# Reading a nanobody interface, one replacement at a time

The starting design is a nanobody of 119 residues with no reliably predicted position on its target, a putative zinc ribbon domain-containing protein. Every structure and binding effect described here is computed, not measured.

Target: MEKIYCQSCGMPMSDRDATYGKNANGTDNKDYCSYCYNHGKFTWDMTMDEMIEHCAPHMASAAGMTRDEARQIMKGFFPTLKRWKVTD

Starting nanobody: EVQLVESGGGLVQPGGSLTLSCAASGFTVSDYFTAWYRQAPGKKRELVAGIYLTGYKSYMDSVKGRFTISRDNAKNSVYLQMNSLRAEDTAVYYCATLLDDDGRLFMVWGQGTLVTVSS

Predicted structure:
Amino acid sequence: MEKIYCQSCGMPMSDRDATYGKNANGTDNKDYCSYCYNHGKFTWDMTMDEMIEHCAPHMASAAGMTRDEARQIMKGFFPTLKRWKVTD
Amino acid sequence: EVQLVESGGGLVQPGGSLTLSCAASGFTVSDYFTAWYRQAPGKKRELVAGIYLTGYKSYMDSVKGRFTISRDNAKNSVYLQMNSLRAEDTAVYYCATLLDDDGRLFMVWGQGTLVTVSS
Repeated sequence: MEKIYCQSCGMPMSDRDATYGKNANGTDNKDYCSYCYNHGKFTWDMTMDEMIEHCAPHMASAAGMTRDEARQIMKGFFPTLKRWKVTD
Repeated sequence: EVQLVESGGGLVQPGGSLTLSCAASGFTVSDYFTAWYRQAPGKKRELVAGIYLTGYKSYMDSVKGRFTISRDNAKNSVYLQMNSLRAEDTAVYYCATLLDDDGRLFMVWGQGTLVTVSS
């Protein structure tokens, strides 16, 4: 089974639980998690850097790293995600 | 059982090279973020290099141009090539992968491999 990641916050999503965001018509959005996306729109109007600051404490706590380490990891990862991707 | 096993540490002269290996079992290493950390005695653990599930690589400033992280998916392994080693690179090096269990994140750590850079 393919691993699916939220294209906004990088959180892994699974088919086993209802972590997918919802489109305006109530169907699942397989690109974004329910934390980031509901009713066909993003929950927060944030920049990428603001989202990194929001998520870094959670990653740091879960992974046993400092917040600065989590920020550095996210700064490398988030630009590859659909929401934040910059076309060359 | 999920497990990471580091190898390749040892004693090397300044300017020398070493390759560290990290063999993963119990999960597919390319599905997750994997990093090398190091900790010298009496110092805080620091992130040295990371390889993202997308293949993107990141490095701490002091090792850029000297260290290269890589992944071999067929061997389910991650490597750290360390060149132009310096005394300040002396540390225990750890491999760690950020896993999830149904959306709950956690780190799996290896036991570490000692690198000593000395004349």

Residues are numbered sequentially along each chain, not by an antibody scheme. Each candidate makes one replacement in the template, the best nanobody so far, and is compared with it.

## D100R

Q: Please excuse the basic question, but what does D100R do to affinity for the target?

A: It leaves predicted affinity about where it was. The replacement reverses a charge in CDR3, the nanobody's third binding loop, but neither version can be placed well enough to read contacts. The template keeps D100.

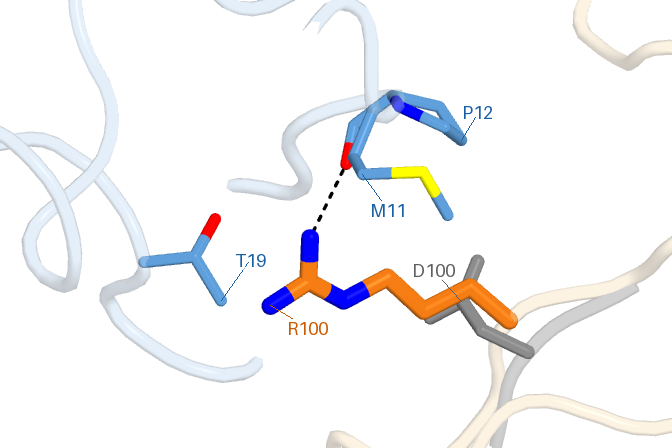
D100R near target M11, P12 and T19, with the old binder overlaid on the new pose (old side chain gray, new orange, target residues blue). Throughout, dashed lines are the polar contacts of just the one model drawn; the text counts only contacts that most of the models share.

## L98P

Q: What does L98P do to the interaction?

A: It loosens the modelled interaction, so L98 stays. Proline restricts the backbone and might distort the base of CDR3, though neither design has a dependable pose to support that inference.

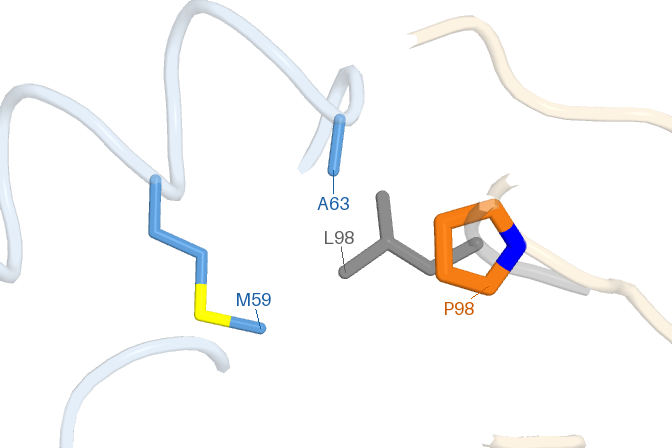
L98P beside target M59 and A63.

## D102E

Q: Is D102E enhancing, neutral or detrimental for affinity?

A: Neutral, by prediction. Glutamate lengthens this CDR3 side chain while keeping its charge, and the nanobody's placement remains uncertain. The template is unchanged.

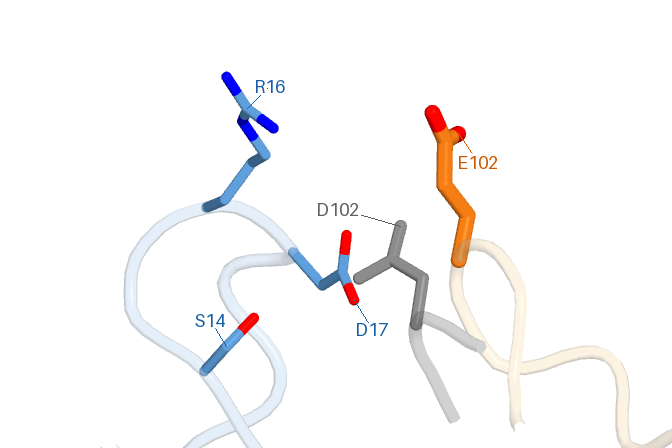
D102E with target S14, R16 and D17.

## Y52F

Q: What does Y52F do to affinity?

A: It raises predicted affinity greatly. The nanobody now takes a well-defined pose, with F52 in CDR2 resting against the target's helical residues I73 and F77. Phenylalanine is tyrosine without the hydroxyl, a polar group that is probably costly to bury on this greasy surface. This candidate becomes the template.

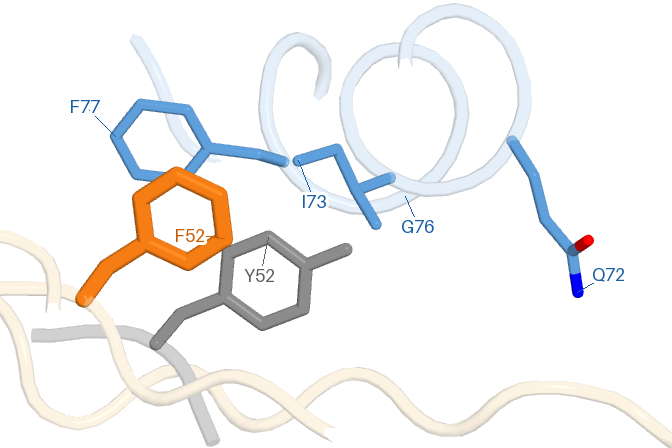
Y52F among target Q72, I73, G76 and F77.

## L105F

Q: How does the interaction respond to L105F?

A: The computed interaction holds. Either side chain at this CDR3 position lies against target M11, P12 and A62, so the patch seems to accept both hydrophobic shapes. Binder T54 gains contact with target F77 to no clear benefit, and L105 stays.

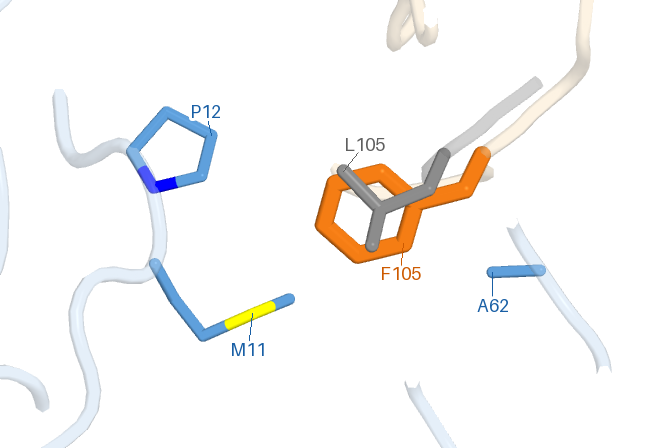
L105F beside target M11, P12 and A62.

## F33M

Q: How would you classify F33M: enhancing, neutral or detrimental?

A: Detrimental to predicted affinity. The F33 ring in CDR1 nestles against target M59, M65 and I73, whereas methionine only grazes M59. Target I73 also trades contact with binder S58 for binder L47. A flexible chain apparently fills this hydrophobic site less well than a broad ring, and the template keeps F33.

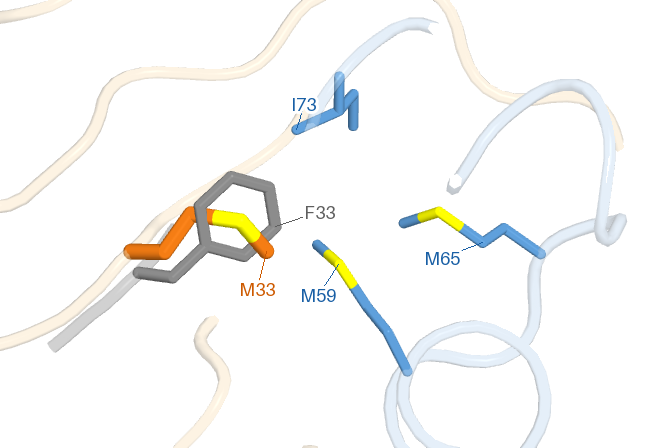
F33M with target M59, M65 and I73.

## Y56M

Q: What happens to affinity with Y56M?

A: Predicted affinity falls sharply. Y56 in CDR2 lies across target G76, F77 and T80 and hydrogen-bonds to the G76 backbone. With methionine, the nanobody no longer has a reliable pose. Glycine leaves a flat spot on a helix, which plausibly suits a ring tipped with a hydroxyl. Y56 stays.

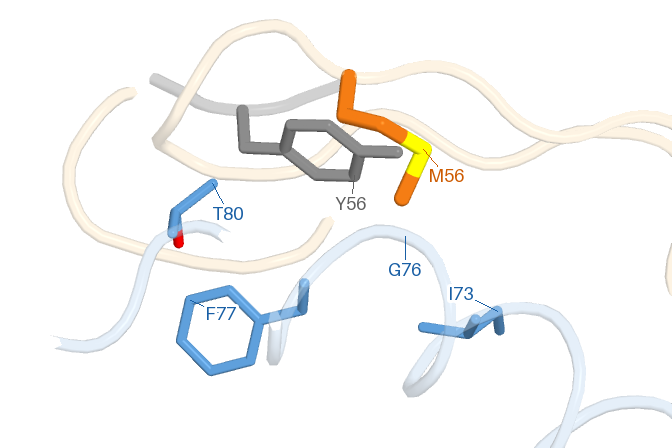
Y56M near target I73, G76, F77 and T80.

## Y32R

Q: Can you say what Y32R does to the interaction?

A: It greatly loosens the modelled interaction. Y32 in CDR1 leans on target K3, and with arginine the whole placement becomes uncertain. Repulsion between positive charges may contribute, as may the loss of tyrosine's particular shape. The template keeps Y32.

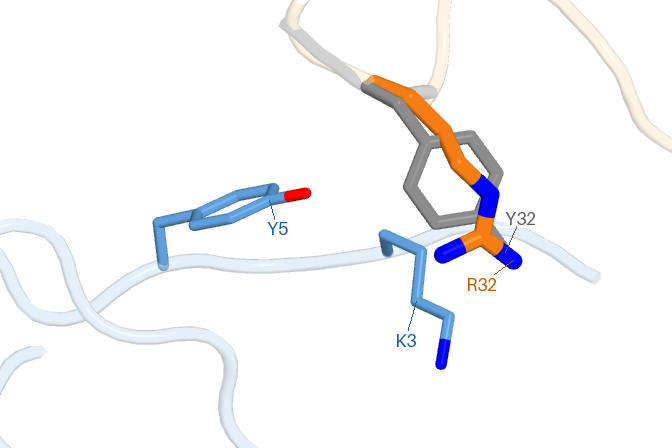
Y32R overlaid on the earlier design's pose, with target K3 and Y5.

## M107E

Q: Does M107E count as enhancing, neutral or detrimental?

A: Detrimental, as computed. Both residues at this CDR3 position touch target A63, so contacts alone do not explain the drop. A likely cost is stripping water from a charged group beside an alanine that cannot compensate. M107 stays.

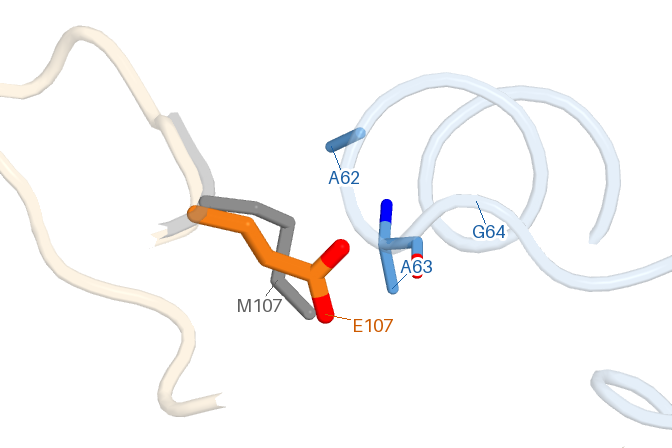
M107E beside target A62, A63 and G64.

## T54N

Q: What does T54N do to affinity?

A: It raises predicted affinity. T54 in CDR2 only brushes target F77, while asparagine hydrogen-bonds to target T80, probably because its polar group reaches farther. The gain comes despite lost backbone hydrogen bonds from binder D31 to target Y5 and from binder Y59 to target Q72. T54N joins Y52F in the template.

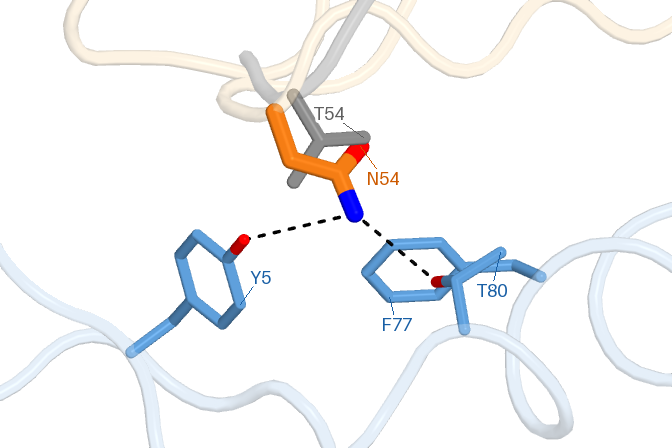
T54N with target Y5, F77 and T80.

## L53W

Q: How does L53W affect the interaction?

A: It tightens the modelled interaction greatly. Leucine at this CDR2 position meets only target Y5, while tryptophan spans Y5, G10 and F77. The backbone hydrogen bond from binder D31 to target Y5 also returns. The large indole ring seems to fill the space between the target's loop and helix. L53W is carried into the template.

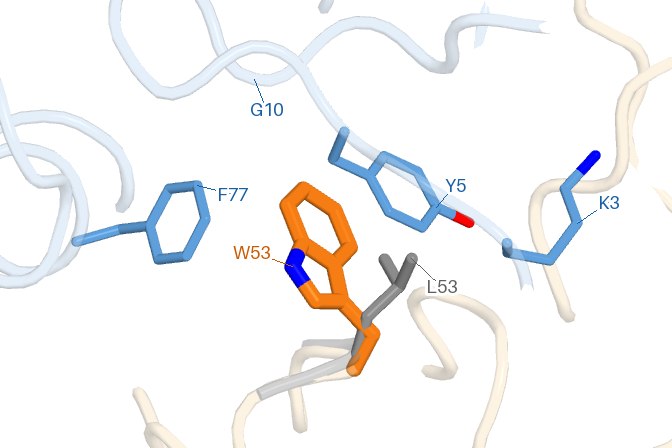
L53W among target K3, Y5, G10 and F77.

## N54L

Q: Is the effect of N54L enhancing, neutral or detrimental?

A: Strongly detrimental to predicted affinity. Leucine is close to asparagine in size, but it cannot hydrogen-bond to target T80 and finds no lasting contact. A new contact between binder Y37 and target M65 does not compensate. Taken with threonine's showing, this suggests the position needs both polarity and reach. N54 stays.

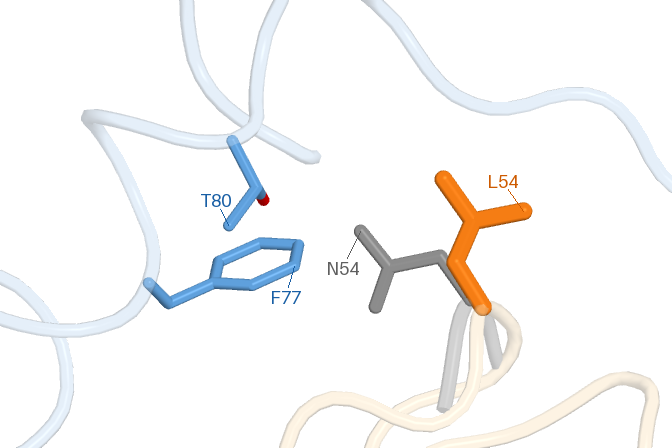
N54L near target F77 and T80.

## D31E

Q: What becomes of affinity with D31E?

A: Predicted affinity hardly moves. Either acid in CDR1 rests against target K3 and makes a backbone hydrogen bond to target Y5, a bond that presumably depends little on side-chain length. The template keeps D31.

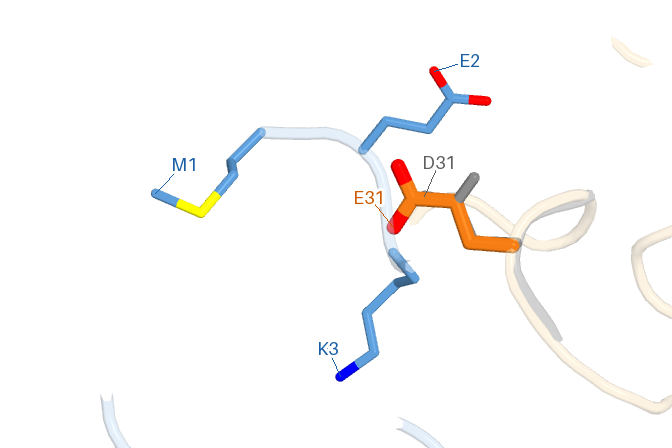
D31E beside target M1, E2 and K3.

## Y59Q

Q: What does Y59Q do to the interaction?

A: Nothing notable; the computed interaction holds. Tyrosine and glutamine both merely skim target Q72, which suggests this CDR2 side chain is peripheral. Elsewhere, binder L47 picks up target I73 and binder L98 lets go of target M59. Y59 stays.

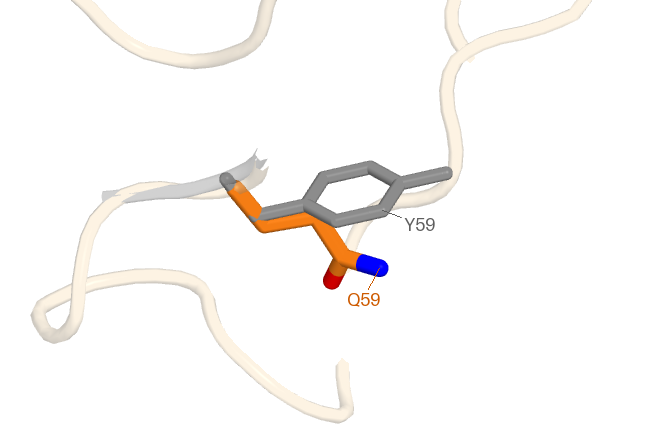
Y59Q, with no target residue near enough to draw.

## D102G

Q: How does D102G rate: enhancing, neutral or detrimental?

A: Neutral, by prediction. D102 in CDR3 forms a salt bridge with target R16, while glycine makes only glancing contact with target R16 and D17. The bridge seems to add little, perhaps because water competes for both charges. The template keeps D102.

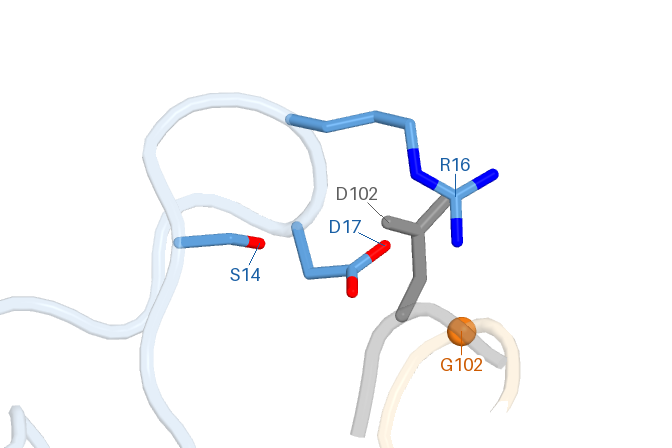
D102G with target S14, R16 and D17.

## M107L

Q: What does M107L do to affinity?

A: It leaves expected affinity much the same. Leucine keeps methionine's contact with target A63, although binder L98 loses touch with target M59. Set beside the glutamate result, this points to a preference for a nonpolar side chain here. M107 stays.

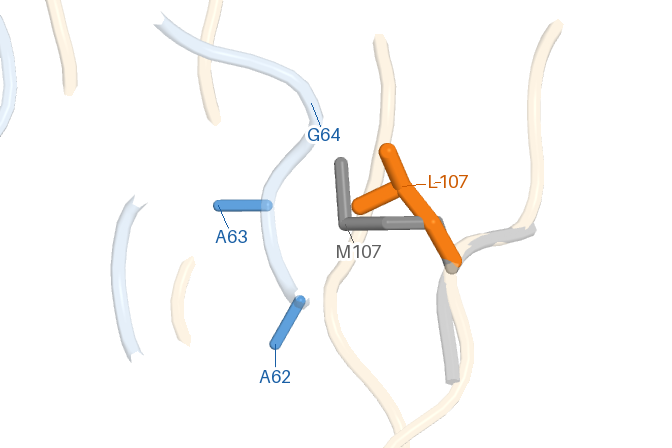
M107L near target A62, A63 and G64.

## Y32W

Q: How does the interaction fare with Y32W?

A: The modelled interaction loosens greatly. Where tyrosine touches target K3, tryptophan lies against target Y5, G10, M11, P12 and M59, with backbone hydrogen bonds involving Y5 and G10.

Its neighbours adjust too. Binder D31 trades its backbone bond to target Y5 for a different hydrogen bond to Y5 and a salt bridge with target K3. Binder W53 reaches target L81, and binder L98 loses target M59. These richer contacts do not explain the drop, though the bulkier ring may strain the surrounding fit. Y32 stays.

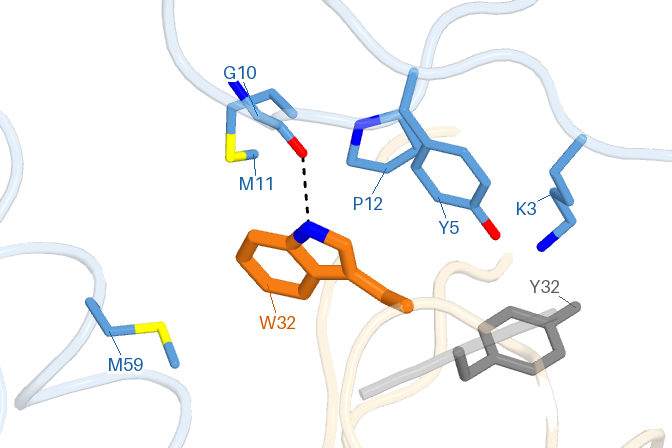
Y32W among target K3, Y5, G10, M11, P12 and M59.

## F33V

Q: Would you call F33V enhancing, neutral or detrimental?

A: Detrimental to computed affinity. Valine keeps none of the ring's contacts with target M59, M65 and I73. Binder L47 takes over from binder S58 against target I73, and binder L98 loses target A63. As with methionine, being hydrophobic seems insufficient without the ring's size and shape. F33 stays.

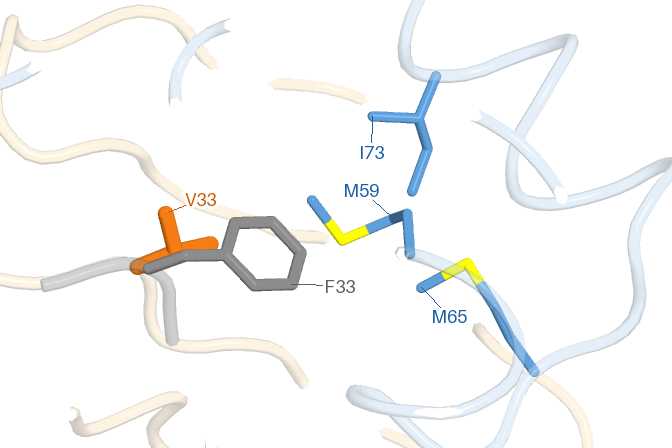
F33V with target M59, M65 and I73.

## L105M

Q: What happens to affinity with L105M?

A: Predicted affinity stays about level. Methionine covers target M11, P12 and A62 as leucine does, and binder L47 gains contact with target I73. Like phenylalanine earlier, it suggests a tolerant hydrophobic patch. The template keeps L105.

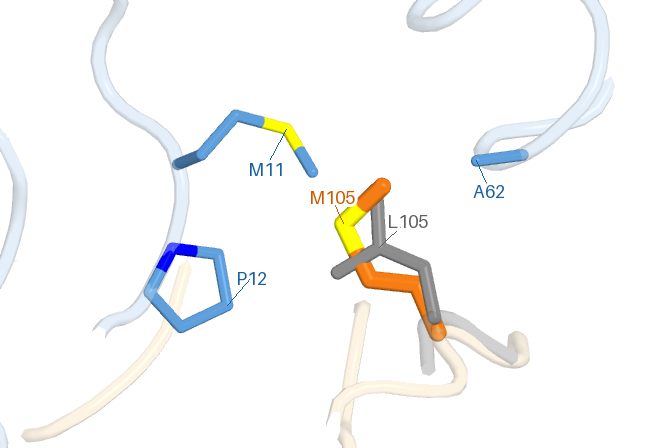
L105M beside target M11, P12 and A62.

## Y52F+L53W+T54N

The best design overall is Y52F+L53W+T54N, with three adjacent replacements in CDR2. It has a confidently modelled interface and is predicted to bind far better than the starting design.

Final nanobody: EVQLVESGGGLVQPGGSLTLSCAASGFTVSDYFTAWYRQAPGKKRELVAGIFWNGYKSYMDSVKGRFTISRDNAKNSVYLQMNSLRAEDTAVYYCATLLDDDGRLFMVWGQGTLVTVSS

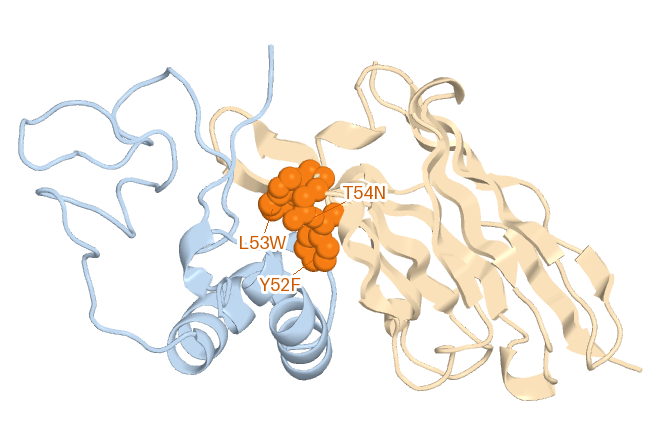
The whole final complex, with the target pale blue, the binder pale orange and the side chains of Y52F+L53W+T54N as orange spheres.

## What this target wants from a binder

The predictions favor aromatic rings fitted to the target's hydrophobic helical surface and the neighbouring loop. Binder F33 covers target M59, M65 and I73, binder F52 meets target I73 and F77, and binder W53 bridges target Y5, G10 and F77. Alongside them, the predictions reward well-placed polar groups: binder N54 bonds to target T80, and binder Y56 to the backbone of target G76. At binder position 32, beside target K3, tyrosine is the best residue tried.

CDR3 appears more forgiving. Leucine, phenylalanine and methionine all serve at binder position 105, methionine or leucine at 107, and the salt bridge from 102 seems dispensable. The binder's framework adds hydrogen bonds from Y37, L47 and D61 to target A63, E69 and Q72 respectively, though no candidate tests their worth.

The predictions argue against a hydroxyl on the binder's ring at 52, giving up the rings at 33, 53 or 56, leucine at 54, arginine or tryptophan at 32, and a negative charge at 107. Proline at 98 also fares poorly, though only in a design of uncertain pose. Overall, they favor a side chain whose shape and polarity match its site over one that simply touches more of the target.